How a small helical binder might hold a tRNA methyltransferase domain

Our target was the tRNA (guanine-N(1)-)-methyltransferase C-terminal domain-containing protein from unclassified Myxococcales, and the chain we used may be just one domain of it. Enzymes of this family add a methyl group to a guanine in transfer RNA. Every structure and every outcome I describe came from computation; nobody has measured binding for any of these designs.

The target chain reads: MSPTYLALVHHPVLDREGDDVTTSVTNLDVHDIARSSRTYGLRGYFVVNPIEAQHPVVQKIIDHWSTGAGVKRFPERTEAIALVQTSLSIEDAVAHIEQREGQAPRLVATSAKGGADRSSYAEERARLHSETRPTLLLFGTGHGLSPSVLEACEVILAPIEGSSEFNHLSVRAAVAITLDRLFGTSRSSDNPI

The site was a mixed surface. Target residues V57, I61, W65 and L28 offered greasy patches, and P56 and F74 added to them. Around these sat positive charge from K60, R73 and R77, along with H31 and H64, and polar groups such as N27 and Q54. A flexible stretch, G68 to G70, lay at one edge.

The binder was a minibinder of 63 residues, and it began as: QEYPPYTEEQDEENIRFMRELMYLLPEFLKPEVVREDARLYGVSPEVERRLLEIAEEIRRERQ

In the starting model, the binder's N-terminal loop lay near target R73. Its first helix ran along K60, V57 and H64, the loop after that helix sat by Q54 and V57, and its second helix faced N27, L28 and H31. This was the first current lead, and each variant was compared with whichever design held that title at the time.

The first variant carried two mutations, P4->Q and L21->I. P4, in the N-terminal loop, made a backbone hydrogen bond to target R73, and L21, on the first helix, packed against V57 and K60. Record for P4->Q with L21->I. Predicted outcome: no change in affinity. Q4 kept the backbone bond and I21 kept the same neighbours. That fits, since the bond at position 4 does not depend on the side chain, and isoleucine is as greasy as leucine and of similar size. The lead stayed as it was.

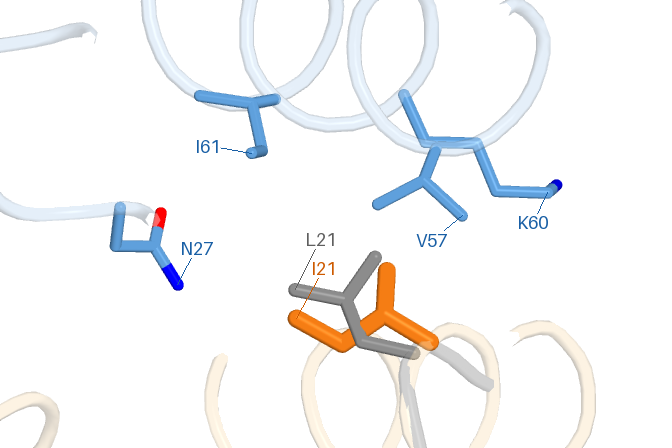
Close-up of L21->I, with the old side chain in gray, the new one in orange and target residues N27, V57, K60 and I61 in blue. Only one of the repeated predictions is pictured each time, with dashes for its possible hydrogen bonds; a bond that most other predictions lack is treated as absent in the text.

Next came Y3->L, also in the N-terminal loop. Y3 lay against target R73 and hydrogen-bonded to E76. Binding by the Y3->L variant was predicted to surpass that of the current lead. L3 gave up both of those contacts and rested on F74 instead. A greasy side chain suits an aromatic neighbour, though the contacts alone don't show why this trade should come out ahead. L3 was carried forward.

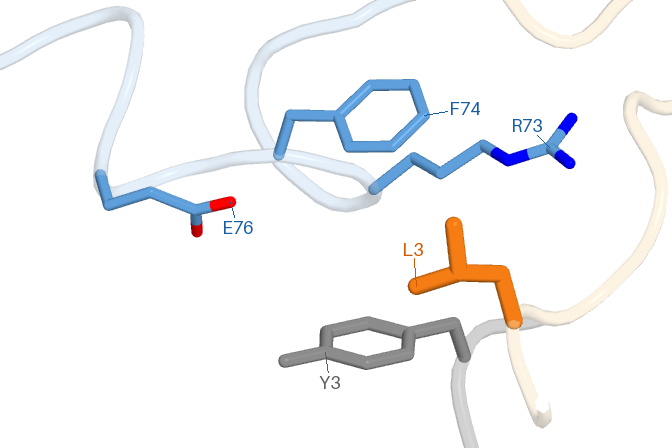
Close-up of Y3->L, with target residues R73, F74 and E76.

The next variant was Q10->E, near the start of the first helix, where Q10 packed on target A69. The modelled grip of the Q10->E variant on the target was no tighter or looser than before. E10 sat against A69 just as Q10 had. The two side chains are close in size, and the added negative charge found no new partner in the model. The lead did not change.

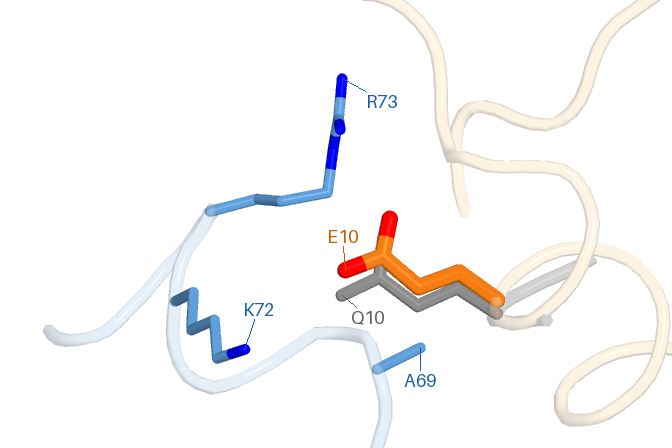
Close-up of Q10->E, with target residues A69, K72 and R73.

Then two mutations were made together, F17->P and Y41->L. F17, midway along the first helix, packed on target K60, I61 and H64. Y41, on the second helix, hydrogen-bonded to N27 and W65 and packed on N27, H64 and W65. The complex formed by the target and the binder bearing both was likely much looser than with the current lead. The model gave no trustworthy placement for either new residue, so there were no contacts to read. Proline tends to disrupt a helix, which may have contributed, but the pair can't be separated. Both mutations were dropped.

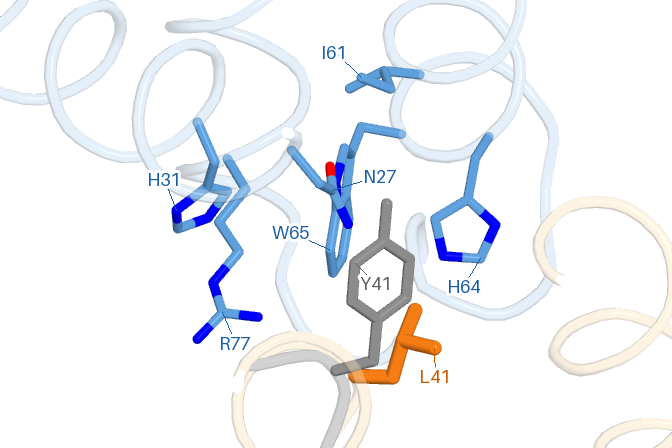
Close-up of Y41->L, with target residues N27, H31, I61, H64, W65 and R77.

F28->L followed, in the loop between the helices, where F28 packed on target V57. For binding to the target, F28->L was predicted to be harmful. L28 of the binder made only slight contact with target V25. Neighbouring binder residues compensated a little, L21 reaching I61 and L25 reaching V25. Leucine is smaller than phenylalanine and has no ring, so it probably filled this spot less well. F28 stayed.

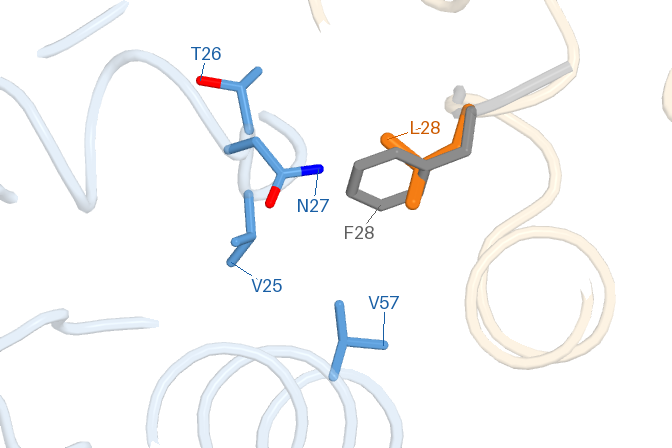
Close-up of F28->L, with target residues V25, T26, N27 and V57.

Another pair came next, L24->F and L25->V, at the end of the first helix and the start of the loop. L24 packed on target V57 and K60, and L25 on Q54 and V57. Record for L24->F with L25->V. Predicted outcome: a large loss of affinity. Both new residues kept the old neighbours, while binder L21 lost its contact with V57. Phenylalanine's bulk may have crowded this greasy patch, but the model can't say which mutation mattered more. The lead kept both leucines.

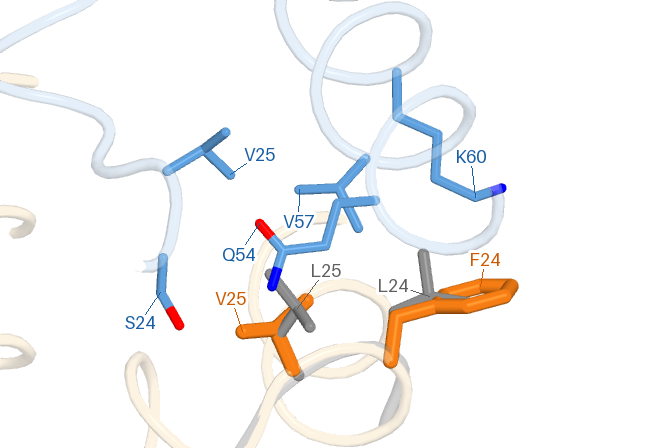
Close-up of L25->V and L24->F, with target residues S24, V25, Q54, V57 and K60.

N14->Y was next, on the first helix, where N14 hydrogen-bonded to target H64. Binding by the N14->Y variant was predicted to trail that of the current lead. Y14 made only faint contact with H64, and the hydrogen bond was gone. Elsewhere, P5 gained a backbone bond to R73 and Y41 gained contact with H31, while Y6 came away from A69 and G42 lost its backbone bond to R73. Tyrosine's larger ring was probably a poor substitute for the compact polar asparagine. N14 stayed.

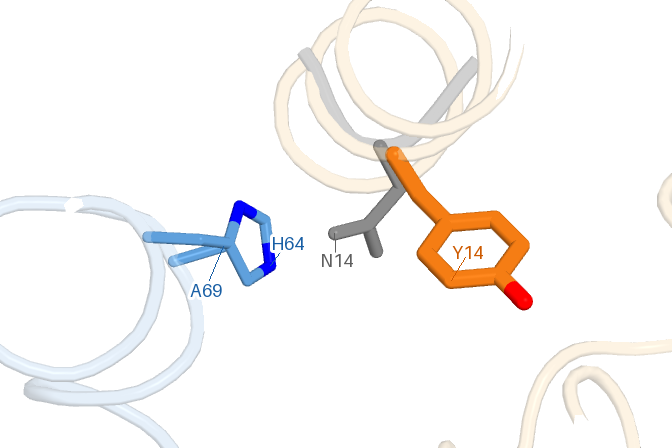
Close-up of N14->Y, with target residues H64 and A69.

After that, L25->S and Y41->I were made together. L25 still packed on target Q54 and V57, and Y41 still held N27 and W65 by hydrogen bonds while packing on N27, H64 and W65. The predicted grip of this variant on the target was tighter than before. S25 hydrogen-bonded to Q54, a natural match of polar groups. I41 only grazed H64, W65, R73 and F74, and the backbone bond from G42 to R73 was lost, though L21 gained I61. The contacts at position 41 therefore don't explain the gain, and the pair doesn't show how to share the credit. S25 and I41 joined L3 in the lead.

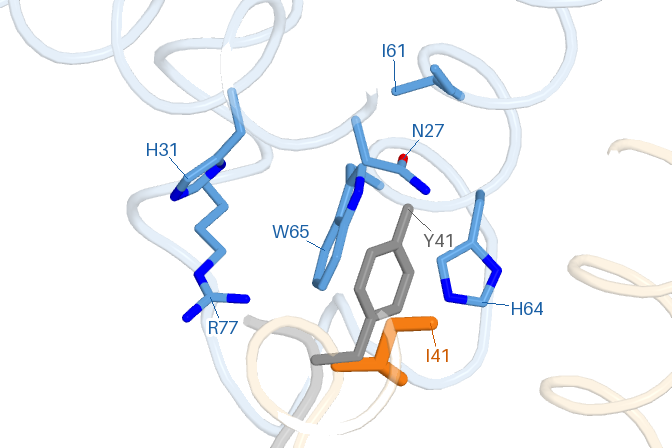
Close-up of Y41->I, with target residues N27, H31, I61, H64, W65 and R77.

The following variant combined L24->V with D37->E. In the new lead, L24 packed on target P56 and V57, and D37, on the second helix, hydrogen-bonded to N27 and packed on it. The complex formed by the target and the binder bearing this pair was likely much looser than with the current lead. Neither new residue was placed reliably, so the model offers no contacts to explain the drop. Valine is shorter than leucine and glutamate longer than aspartate, so either could have fitted badly. Neither was kept.

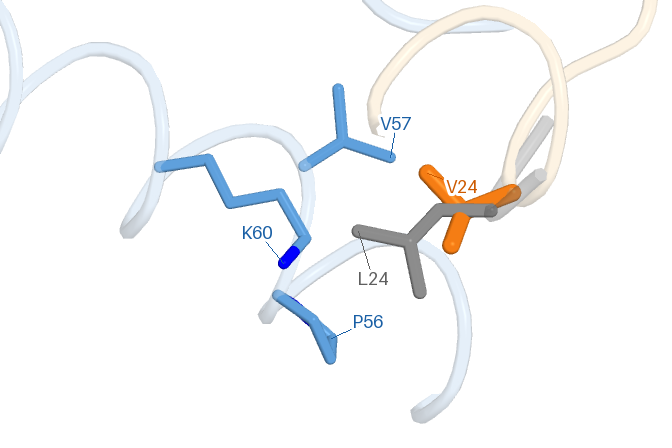
Close-up of L24->V, with target residues P56, V57 and K60.

Q10->E then came round again, this time in the updated lead, where Q10 still packed on target A69. For binding to the target, Q10->E was predicted to be inconsequential. E10 again lay against A69, as in the earlier background, and the similar size of the two side chains remains the likely reason. Q10 stayed.

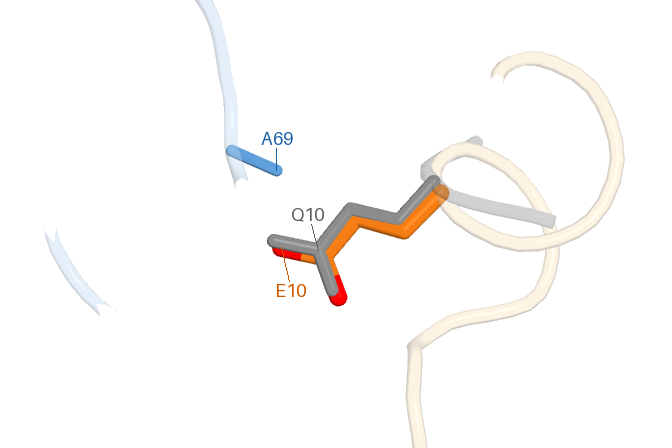
Close-up of Q10->E in the updated lead, with target residue A69.

F17->N came next, on its own. F17 packed on target K60, I61 and H64. Record for F17->N. Predicted outcome: a large loss of affinity. N17 hydrogen-bonded to K60 and still touched it, but I61 and H64 were left uncovered. Binder L21 also lost I61, S25 its bond to Q54, and D37 its bond to N27. A small polar side chain probably can't replace the broad greasy surface of phenylalanine here. F17 stayed.

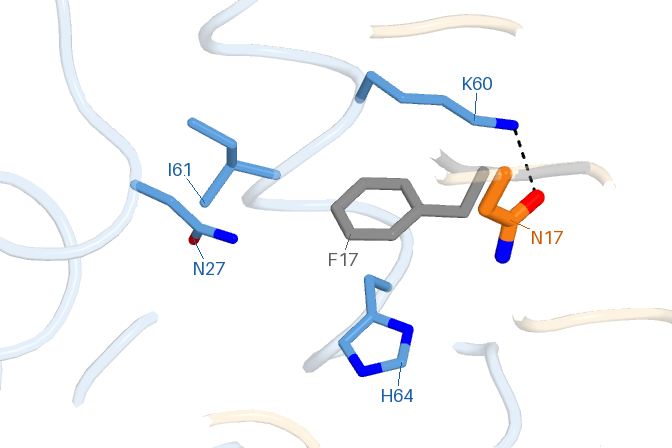
Close-up of F17->N, with target residues N27, K60, I61 and H64.

Next was F28->Y, in the loop, where F28 now packed on target T26 and V57. Binding by the F28->Y variant was predicted to trail that of the current lead by a wide margin. Y28 kept V57 and its side chain hydrogen-bonded to the backbone of V25 and N27, but contact with T26 was lost. On paper those bonds look like a gain, so the contacts don't account for the result. One possibility is that the added polar hydroxyl was costly to bury. F28 stayed.

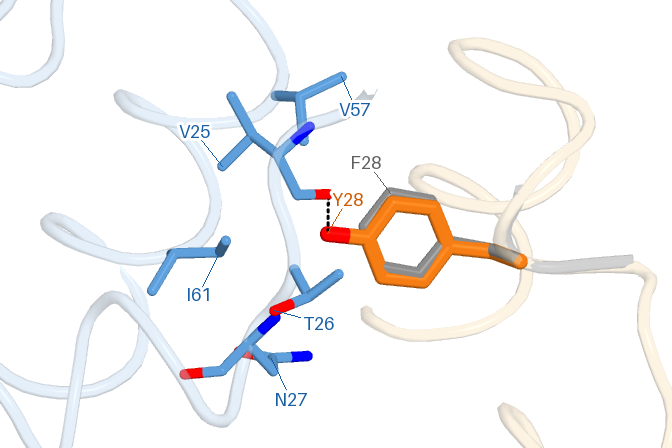
Close-up of F28->Y, with target residues V25, T26, N27, V57 and I61.

Then Q10->V and D37->Q were made together. Q10 packed on target A69, and D37 hydrogen-bonded to N27 and packed on it. The predicted grip of this variant on the target was much looser than before. Neither new side chain had a dependable position in the model. D37->Q removed a negative charge and Q10->V a polar group, but which one did the damage is unknown. Both were dropped.

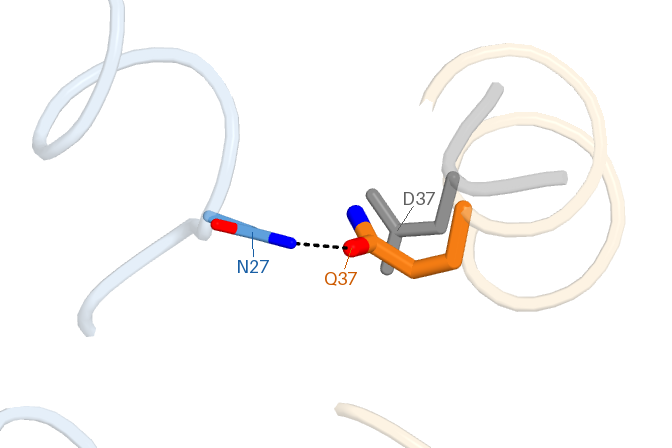
Close-up of D37->Q, with target residue N27.

S25->I followed, alone, at the loop position where S25 hydrogen-bonded to target Q54. The complex formed by the target and the binder bearing S25->I was likely much looser than with the current lead. I25 packed on Q54 and V57, yet the hydrogen bond was gone and L24 lost P56. A greasy side chain can't offer Q54 a polar partner, which is the likeliest reason. S25 stayed.

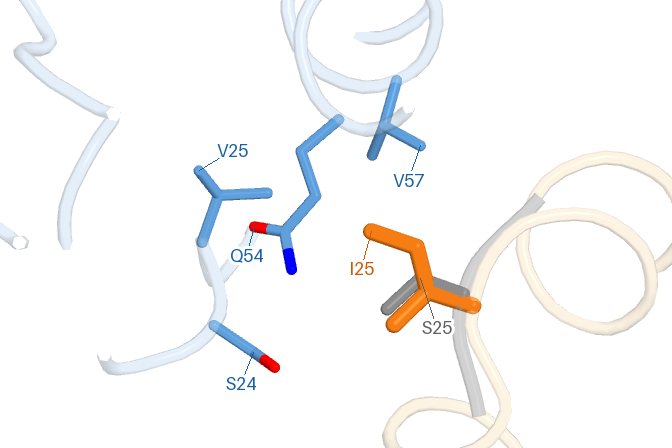
Close-up of S25->I, with target residues S24, V25, Q54 and V57.

Q10->W was next, at the position where Q10 packed on target A69. For binding to the target, Q10->W was predicted to be very harmful. The whole binder shifted in the model: W10 landed on T22 and I51, L3 lost R73, and Y6 lost both A69 and R73. Tryptophan is far bulkier than glutamine, and probably didn't fit against A69. Q10 stayed.

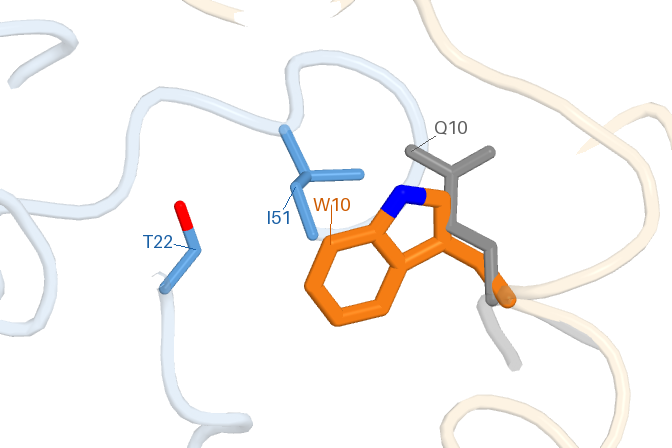
Close-up of Q10->W, with the old binder laid onto the new pose and target residues T22 and I51.

The next mutation was L40->D, on the second helix. L40 packed on target N27, L28 and H31, and its backbone hydrogen-bonded to R77. Record for L40->D. Predicted outcome: gain of affinity. D40 formed a salt bridge with R77 and hydrogen bonds to N27 and H31, kept its packing on L28 and H31, and held on to the backbone bond. D37 lost its packing on N27. Negative charge beside a positive arginine is the plausible reason. D40 entered the lead.

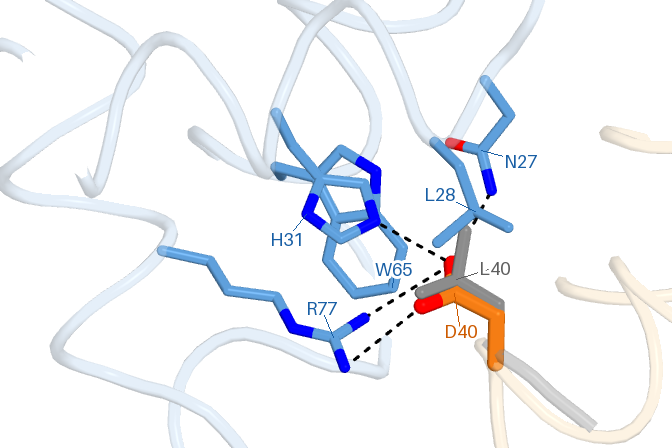
Close-up of L40->D, with target residues N27, L28, H31, W65 and R77.

The last variant paired N14->S with D40->S. N14 by now only brushed target H64 and A69, while D40 held N27, H31, L28 and R77 as just described. Binding by this variant was predicted to trail that of the current lead by a wide margin. S14 brushed the same residues as N14 had. S40 kept only the backbone bond to R77. Y6 lost A69, while E27 gained T26, and F28 and D37 gained N27. The missing charge at position 40 is the likelier culprit, though the pair leaves some doubt. Neither serine was kept.

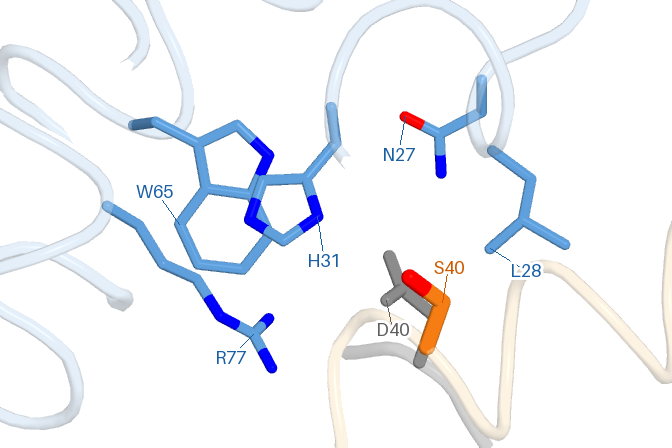
Close-up of D40->S, with target residues N27, L28, H31, W65 and R77.

That left the design with L3, S25, D40 and I41 as the overall best, predicted to bind far better than the starting binder: QELPPYTEEQDEENIRFMRELMYLSPEFLKPEVVREDARDIGVSPEVERRLLEIAEEIRRERQ

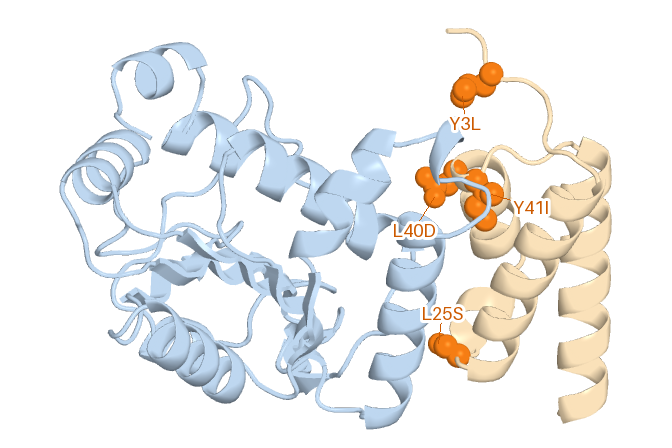
The whole final complex, with the target in pale blue, the binder in pale orange and the side chains that differ from the start as orange spheres.

So what does this target seem to want? The predictions favor a large aromatic side chain at F17, set against K60, I61 and H64; asparagine fell far short there. They favor phenylalanine at 28, over V57, with neither leucine nor tyrosine matching it. Leucine at 24 looks worth keeping, though its replacements were only tried alongside other mutations. Position 25 favors a small polar residue that can reach Q54, and isoleucine there was costly. Position 40 favors a negative charge facing R77, close to N27 and H31. D37, beside N27, is best left alone, with the caution that it was never tested singly. At position 3 leucine was preferred to tyrosine. Position 10 tolerates glutamine or glutamate against A69, but tryptophan is one to avoid. Asparagine at 14 was preferred to tyrosine, and isoleucine at 41 remains an open question, because it arrived together with S25. In short, the predictions favor greasy bulk over V57 and I61, polar or negative groups by Q54 and R77, and no oversized side chain beside A69.